A helical surface that mixes greasy side chains with charged ones sets a binder an awkward problem: covering the hydrocarbon also takes water away from the neighbouring acids and bases. That is the situation on this OmpH family outer membrane protein from Paracoccaceae, where the site has leucine, valine and phenylalanine interspersed with glutamate, aspartate and arginine.

The target sequence is: MLRAYFSLLLAALSFAFVPAQAQDVGSTSGQSILTIDQDRLFQETGLGARSAASIEAEVQVLAAENARIEAELIEREQDLTIQRSTLPPDEFRALADAFDVDVQRIRIAQDEKARELNRLREVSRQEFFSDVADIIYGIVRERGALVVLDRRDVFLSADSVDITDEAIARVNEAAGAE

The starting design, a 66-residue minibinder, is: SFEAPSRRLYALEVFFRAWWENDLDLDDPEDVEELRRLFMEEMREEFPDVPDEELEKDFEFFRSQF

Modelled complex:
Amino acid sequence: MLRAYFSLLLAALSFAFVPAQAQDVGSTSGQSILTIDQDRLFQETGLGARSAASIEAEVQVLAAENARIEAELIEREQDLTIQRSTLPPDEFRALADAFDVDVQRIRIAQDEKARELNRLREVSRQEFFSDVADIIYGIVRERGALVVLDRRDVFLSADSVDITDEAIARVNEAAGAE
Amino acid sequence: SFEAPSRRLYALEVFFRAWWENDLDLDDPEDVEELRRLFMEEMREEFPDVPDEELEKDFEFFRSQF
């Protein structure tokens, strides 16, 4: 009974030191605001590069399709130019008008495909930042910070608040160093 | 960002429309310059952020096909 009482008193003193130690760690230097370069994080990580590569393949496919369409439309225009010299004016005008309508329809369709790829690129970027959010939160917690700002939104900042290089390293380590 | 592939297709549409609507003769240098003027006017209006140099390249490309 008496030994248990003295042991509890010593444990109480240990708790007093532990909270003070934890408070000192949690009050690590006044870096309440951090900065990150989001573009560098996306571009310089293996995960970001993989996210971009899938969309880039589809961009290349669309570019090749547009080149084929352009070549076909040029050939049709050349054929119309030859026919102009041999057709009645009204008949040529009807063919030229129909061709112009076809070109306009094709252009609108290809514009829609390009807009969809740009949307998918934006979505892929947003998914990347969602996927790495916990890593960024880990850095914020370790530094005792409250907020992270995109570097582009900051007029002036000290290099010491910039977590970009650390974030890149951690993202690459977590993803298997890609 | 990804370039809109439709500038080349719009340029093709403008080139052909300006050519046949104005009954221009591409063997006549004066008519070629009138076609260039009409083409550049419409392309600048649709693509105000594209440098003139790039629009001129589009014109020269289509001009070379005919």

The binder meets the target mainly through its first helix, with help from the following loop and from the end of its third helix. Each candidate carries one or more swaps and is compared with the parent, meaning the best design up to that point. All the structures and binding effects here come from computation, and none has been measured.

Were the binder to take on Glu13→Leu, the predicted result would be an improvement in binding. Glu13, in the first helix, forms a salt bridge with target Arg107 but also sits close to the like charge of target Asp100. Leucine gives up the bridge, keeps the contact with Val103 and settles against Asp100 and Gln104, while binder Ser6 gains a backbone hydrogen bond with Arg107. Removing the repulsion and adding nonpolar surface probably outweighs the lost ion pair. This candidate becomes the parent.

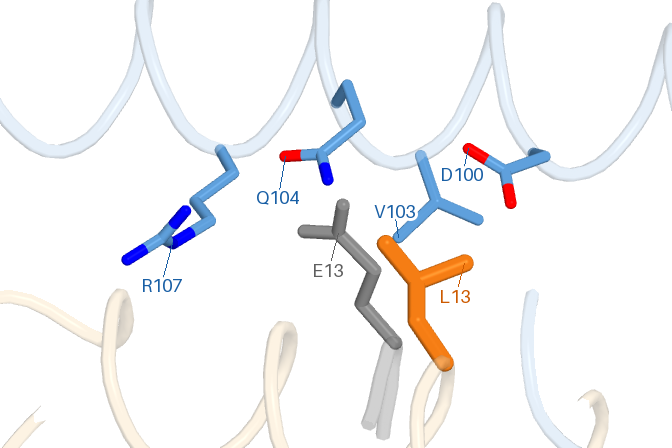
Glu13→Leu beside target Asp100, Val103, Gln104 and Arg107, with the old side chain in gray, the new one in orange and target residues in blue. The close-ups each come from a single predicted structure, whose polar contacts are dashed; the text goes by what most predictions agree on, which may be fewer bonds.

With Asp23→Glu and Phe47→Leu together, computed binding is flat against the parent. Both are loop positions. Asp23 has a salt bridge to target Arg84, which the longer glutamate only grazes, and the faint contact between Phe47 and target Arg107 disappears with leucine. Neither contact looks essential, and the parent stays.

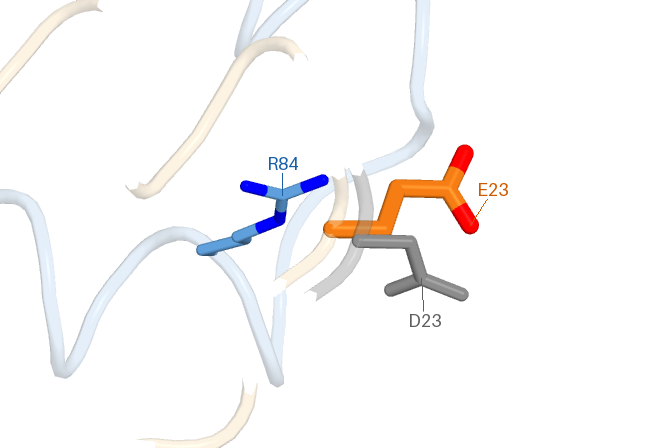
Asp23→Glu near target Arg84.

Leu12→Ser is predicted to weaken affinity for the target severely. In the parent, Leu12 reaches from the first helix to target Leu73, Ile74, Glu77 and Phe99, a largely hydrophobic patch. The serine variant cannot be placed reliably on the target, so there are no new contacts to read. A small polar side chain presumably leaves that patch unfilled, and the swap is dropped.

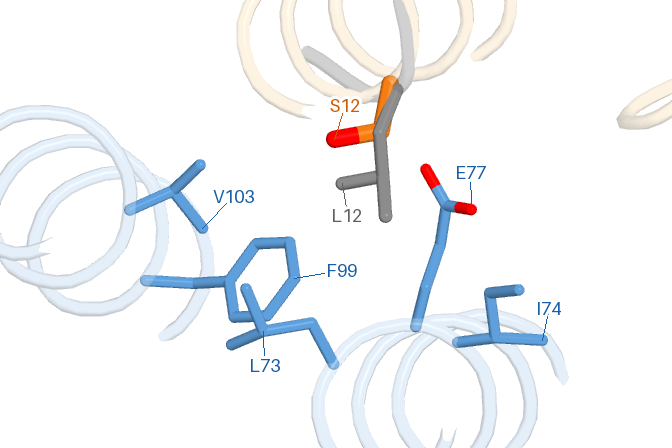
Leu12→Ser overlaid on the parent's pose, with target Leu73, Ile74, Glu77, Phe99 and Val103.

Given Arg8→Ile and Leu12→Ala, the binder is expected to underperform the parent by a wide margin, again with no trustworthy bound pose. The swaps remove the salt bridge from Arg8 to target Glu70 and most of the side chain at position 12. Their effects cannot be separated, but alanine is nonpolar and small, so the result fits the idea that position 12 needs bulk. Neither is kept.

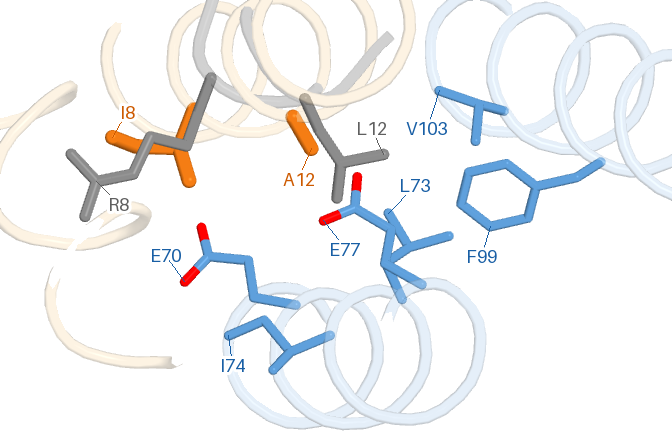
Arg8→Ile and Leu12→Ala, with target Glu70, Leu73, Ile74, Glu77, Phe99 and Val103.

Should the binder take on Leu13→Met, the prediction is essentially no change in binding. Methionine still lies against target Asp100 and Gln104, though it loses Val103. Like leucine, it puts no negative charge next to Asp100, which may be why it passes in this setting. Leucine stays.

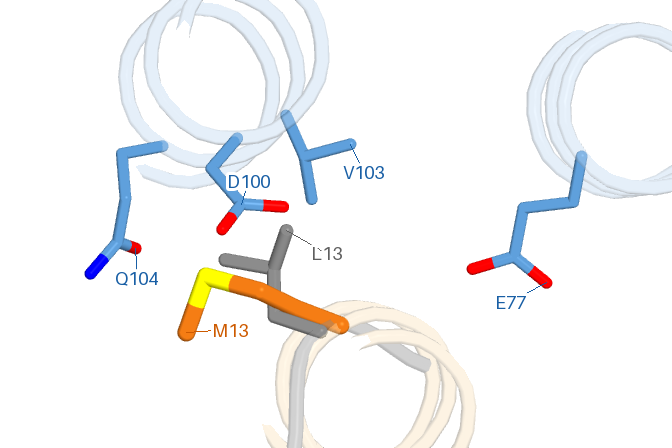
Leu13→Met among target Glu77, Asp100, Val103 and Gln104.

For Phe2→Leu, the computed outcome against the parent is positive for binding. At the start of the first helix, Phe2 touches target Val59, Leu62, Ala63 and Ala114 and makes a backbone hydrogen bond with Asn118. Leucine retains only Ala114, and binder Ala4 and Pro5 lose contacts as well, so the contacts do not explain the gain. Leu2 is carried forward.

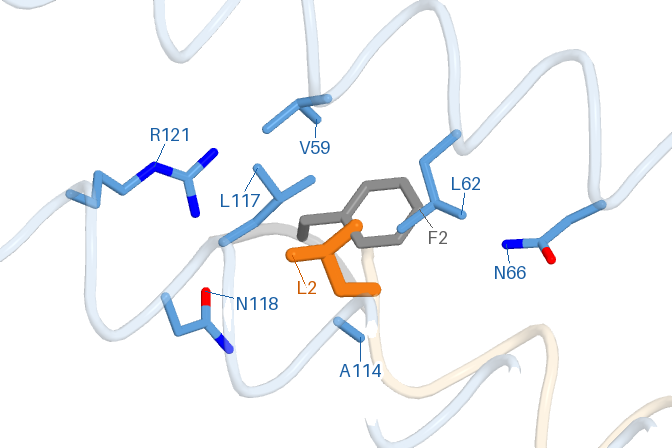
Phe2→Leu, with target Val59, Leu62, Asn66, Ala114, Leu117, Asn118 and Arg121.

Pro5→Phe improves predicted affinity for the target. Proline, in the opening stretch of the first helix, touches only target Asn66, whereas the phenyl ring also reaches Ile69 and Gln110. Binder Leu2 now rests against target Val59, Leu62 and Ala63 too. The ring seems to fill space that proline leaves open, and the restored backbone NH may help this end of the helix seat itself. This is the new parent.

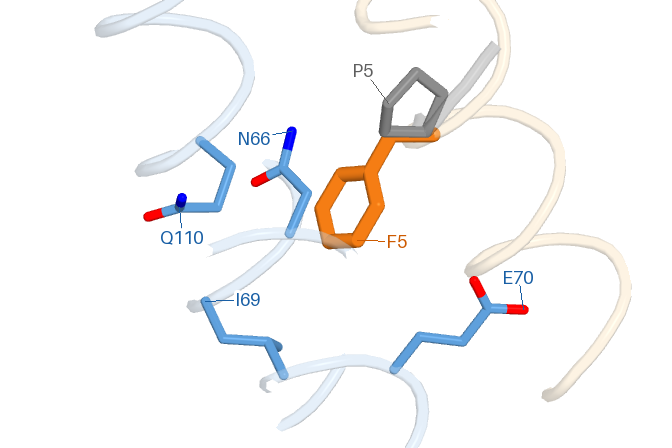
Pro5→Phe between target Asn66, Ile69, Glu70 and Gln110.

With Phe16→Leu, the modelled binder underperforms the parent. Phe16, further along the first helix, spans target Glu77, Leu80, Phe92, Ala96 and Phe99. Leucine keeps just Glu77 and Phe99, and nearby binder Leu12 loses its hold on target Ile74, Glu77 and Phe99. Hydrophobicity alone apparently falls short in a pocket this broad, so phenylalanine stays.

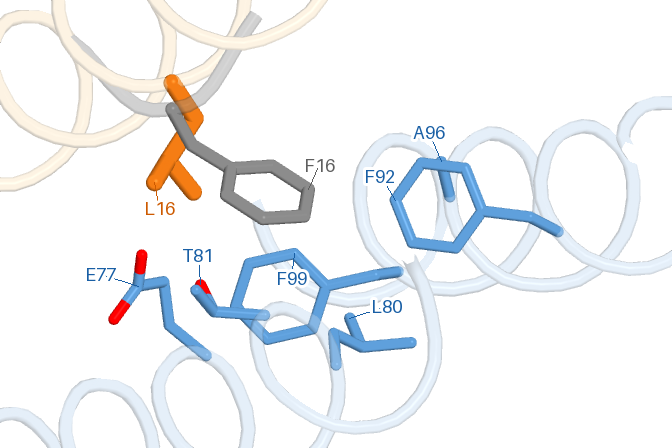
Phe16→Leu, with target Glu77, Leu80, Thr81, Phe92, Ala96 and Phe99.

Were the binder to adopt Leu2→Asp and Phe16→Tyr, the expected result would be a loss of binding. Aspartate leaves the nonpolar patch at target Val59, Leu62 and Ala63 and touches Ala114 instead. Tyrosine keeps only Glu77 from the pocket that Phe16 occupies, although binder Trp20 picks up Glu77 and Leu80. A charge near hydrocarbon and a hydroxyl in a greasy pocket could each be costly, and this pair cannot tell us which matters more. Both are discarded.

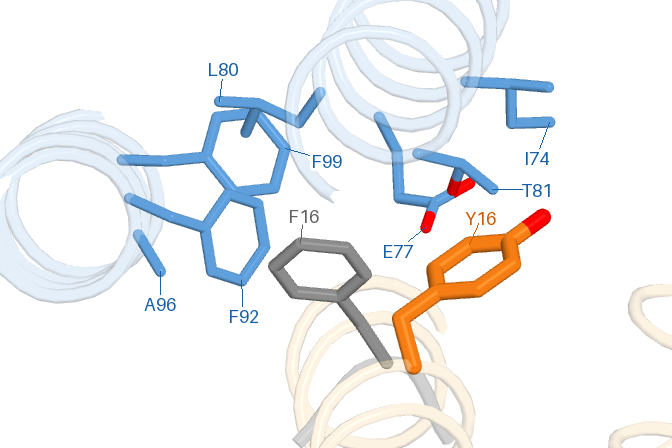
Phe16→Tyr, with target Ile74, Glu77, Leu80, Thr81, Phe92, Ala96 and Phe99.

Arg8→Tyr with Gln65→Asn computes as positive for binding relative to the parent. Tyr8 replaces the salt bridge to target Glu70 with a packing contact on the same residue. In the third helix, the shorter Asn65 still touches target Ile74 but lacks the backbone hydrogen bond that Gln65 makes with Gln78. Elsewhere, binder Leu9 trades target Leu73 for Ile106, Leu12 trades Ile74 for Val103, and Trp19 gains a backbone hydrogen bond with Arg84. The benefit may lie in this reseating of the first helix, but neither swap can be credited alone. Both enter the parent.

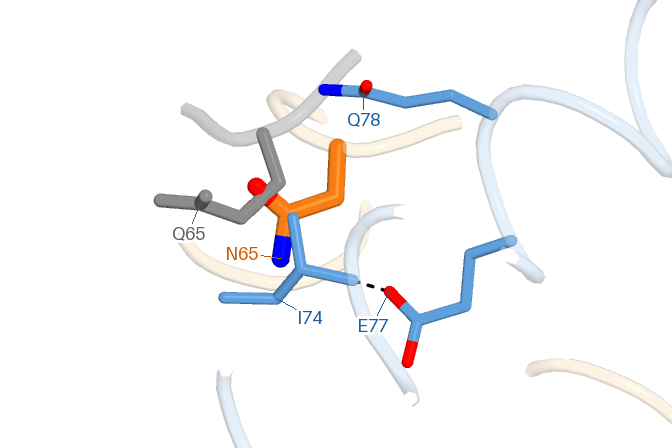
Gln65→Asn near target Ile74, Glu77 and Gln78.

Combining Leu9→Glu and Phe61→Leu weakens predicted affinity for the target. Leu9 sits against target Val103, Ile106 and Arg107. Glutamate keeps the latter two and hydrogen bonds to the backbone of Arg107, but it loses Val103 and forms no salt bridge. Phe61, in the third helix, only brushes target Glu70 and Ile74, and leucine makes no lasting contact there. Partly burying a carboxylate at position 9 is the likelier cost, though Phe61 could matter to the binder's own fold. The parent is unchanged.

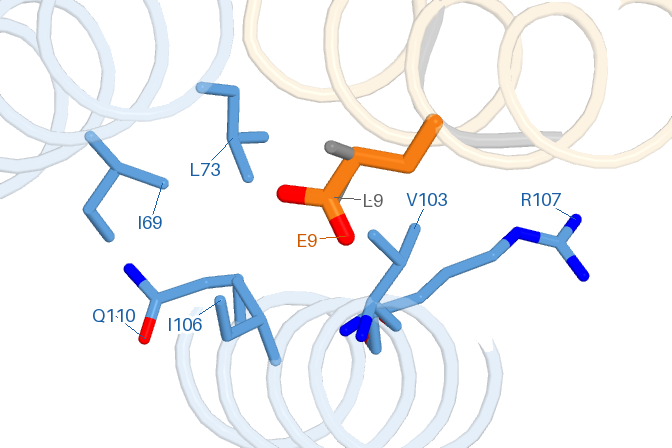
Leu9→Glu, with target Ile69, Leu73, Val103, Ile106, Arg107 and Gln110.

Carrying Trp19→Lys, the binder is predicted to underperform the parent. Near the end of the first helix, Trp19 lies against target Thr81, Arg84 and Phe92 and has its backbone hydrogen bond with Arg84. Lysine instead makes a salt bridge with Glu77 and a hydrogen bond with Thr81, while binder Leu9 and Leu12 both lose target Val103. The new polar contacts, which must compete with water, seem not to repay the loss of the broad indole surface. Tryptophan stays.

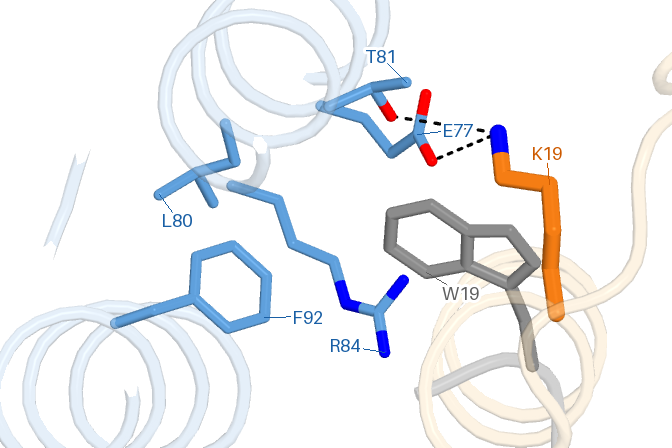
Trp19→Lys, with target Glu77, Leu80, Thr81, Arg84 and Phe92.

If the binder took on Leu2→Ser and Trp20→Ile, modelled binding would be about the same. Leu2 touches target Val59, Leu62 and Ala114, while serine just skims Ala114. Isoleucine keeps the contact that Trp20 has with target Phe92 but gives up Arg93 and Ala96. Binder Trp19 also loses contacts, and Asp23 regains its salt bridge to target Arg84, perhaps compensating in part. Both ends of the helical face appear fairly tolerant, but the swaps are not adopted.

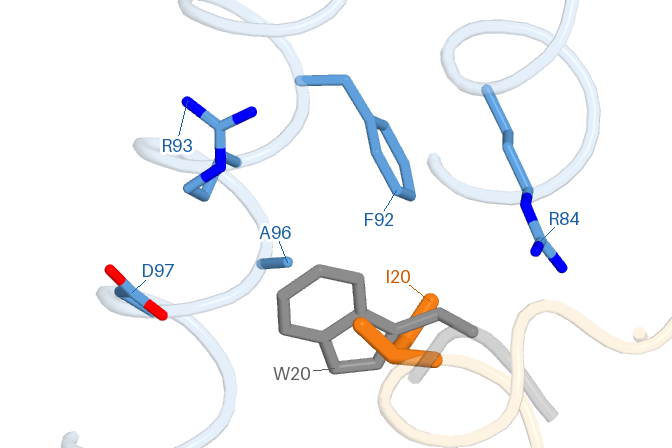
Trp20→Ile, with target Arg84, Phe92, Arg93, Ala96 and Asp97.

Computed against the current parent, Leu13→Met is negative for binding. Methionine touches the same target residues as leucine, namely Asp100, Val103 and Gln104, so its own contacts do not explain the drop. Around it, binder Leu9 and Leu12 lose target Val103 and Leu2 loses Ala114, though a few contacts form elsewhere. Since this swap is neutral in the earlier parent, its effect probably depends on how the rest of the helix sits. Leucine is retained.

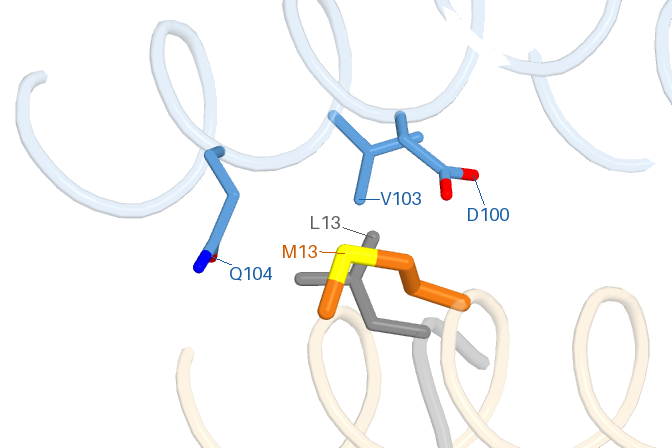
Leu13→Met beside target Asp100, Val103 and Gln104.

Asp23→Lys leaves predicted affinity for the target as it is. In this parent the loop aspartate has only a glancing contact with target Arg84, and the same goes for lysine. If reversing the charge next to an arginine makes so little difference, the position is probably mostly in solvent. Asp23 stays.

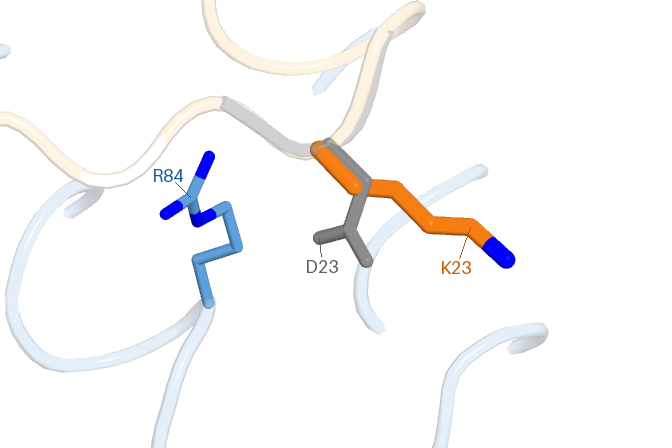
Asp23→Lys near target Arg84.

With Leu2→Met, the binder is expected to perform like the parent. Methionine keeps target Leu62 and Ala114 and exchanges Val59 for Ala63. One medium-sized nonpolar side chain seems to cover this patch about as well as the other, so leucine remains.

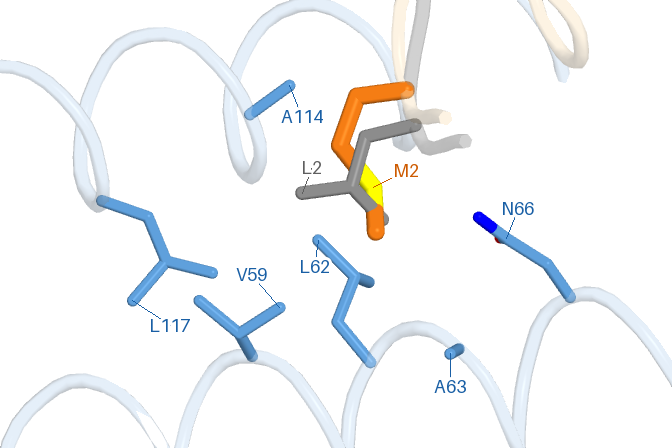
Leu2→Met, with target Val59, Leu62, Ala63, Asn66, Ala114 and Leu117.

The best design overall carries Phe2→Leu, Pro5→Phe, Arg8→Tyr, Glu13→Leu and Gln65→Asn. It is predicted to bind far better than the starting design, and its interface is modelled with confidence.

Its sequence is: SLEAFSRYLYALLVFFRAWWENDLDLDDPEDVEELRRLFMEEMREEFPDVPDEELEKDFEFFRSNF

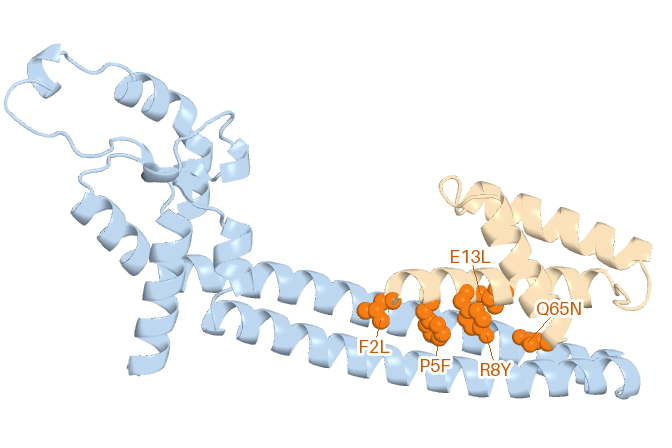
The whole final complex, with the target in pale blue, the binder in pale orange and the side chains that differ from the start as orange spheres.

For this target, the predictions favor a continuous nonpolar stripe along the binder's first helix. Its center is Leu12, which covers target Leu73, Phe99 and Val103, together with Phe16 against target Leu80, Ala96 and Phe99. Position 13 does best with leucine beside target Asp100, and position 9 appears to suit leucine against target Val103 and Ile106. Large rings extend the stripe, with Phe5 reaching target Ile69 and Gln110, and Trp19 lying against target Thr81, Arg84 and Phe92. Tyr8 and Asn65 are supported only as a pair.

Polar contacts border the stripe in the final model, from binder Ser6 to target Arg107 and Asp111 and from binder Arg17 to target Asp100, although no swap tests them. Position 23 accepts either charge, position 20 appears able to take a smaller hydrophobe, and position 2 is fairly forgiving, with leucine preferred over phenylalanine.

The predictions argue against shrinking position 12 or 16, placing an acid next to target Asp100, and trading Trp19 for lysine to gain a salt bridge. From paired swaps, they also cast doubt on glutamate at 9, tyrosine at 16 and aspartate at 2. Despite the many charges on this site, they generally favor well-fitted hydrophobic coverage over extra ion pairs.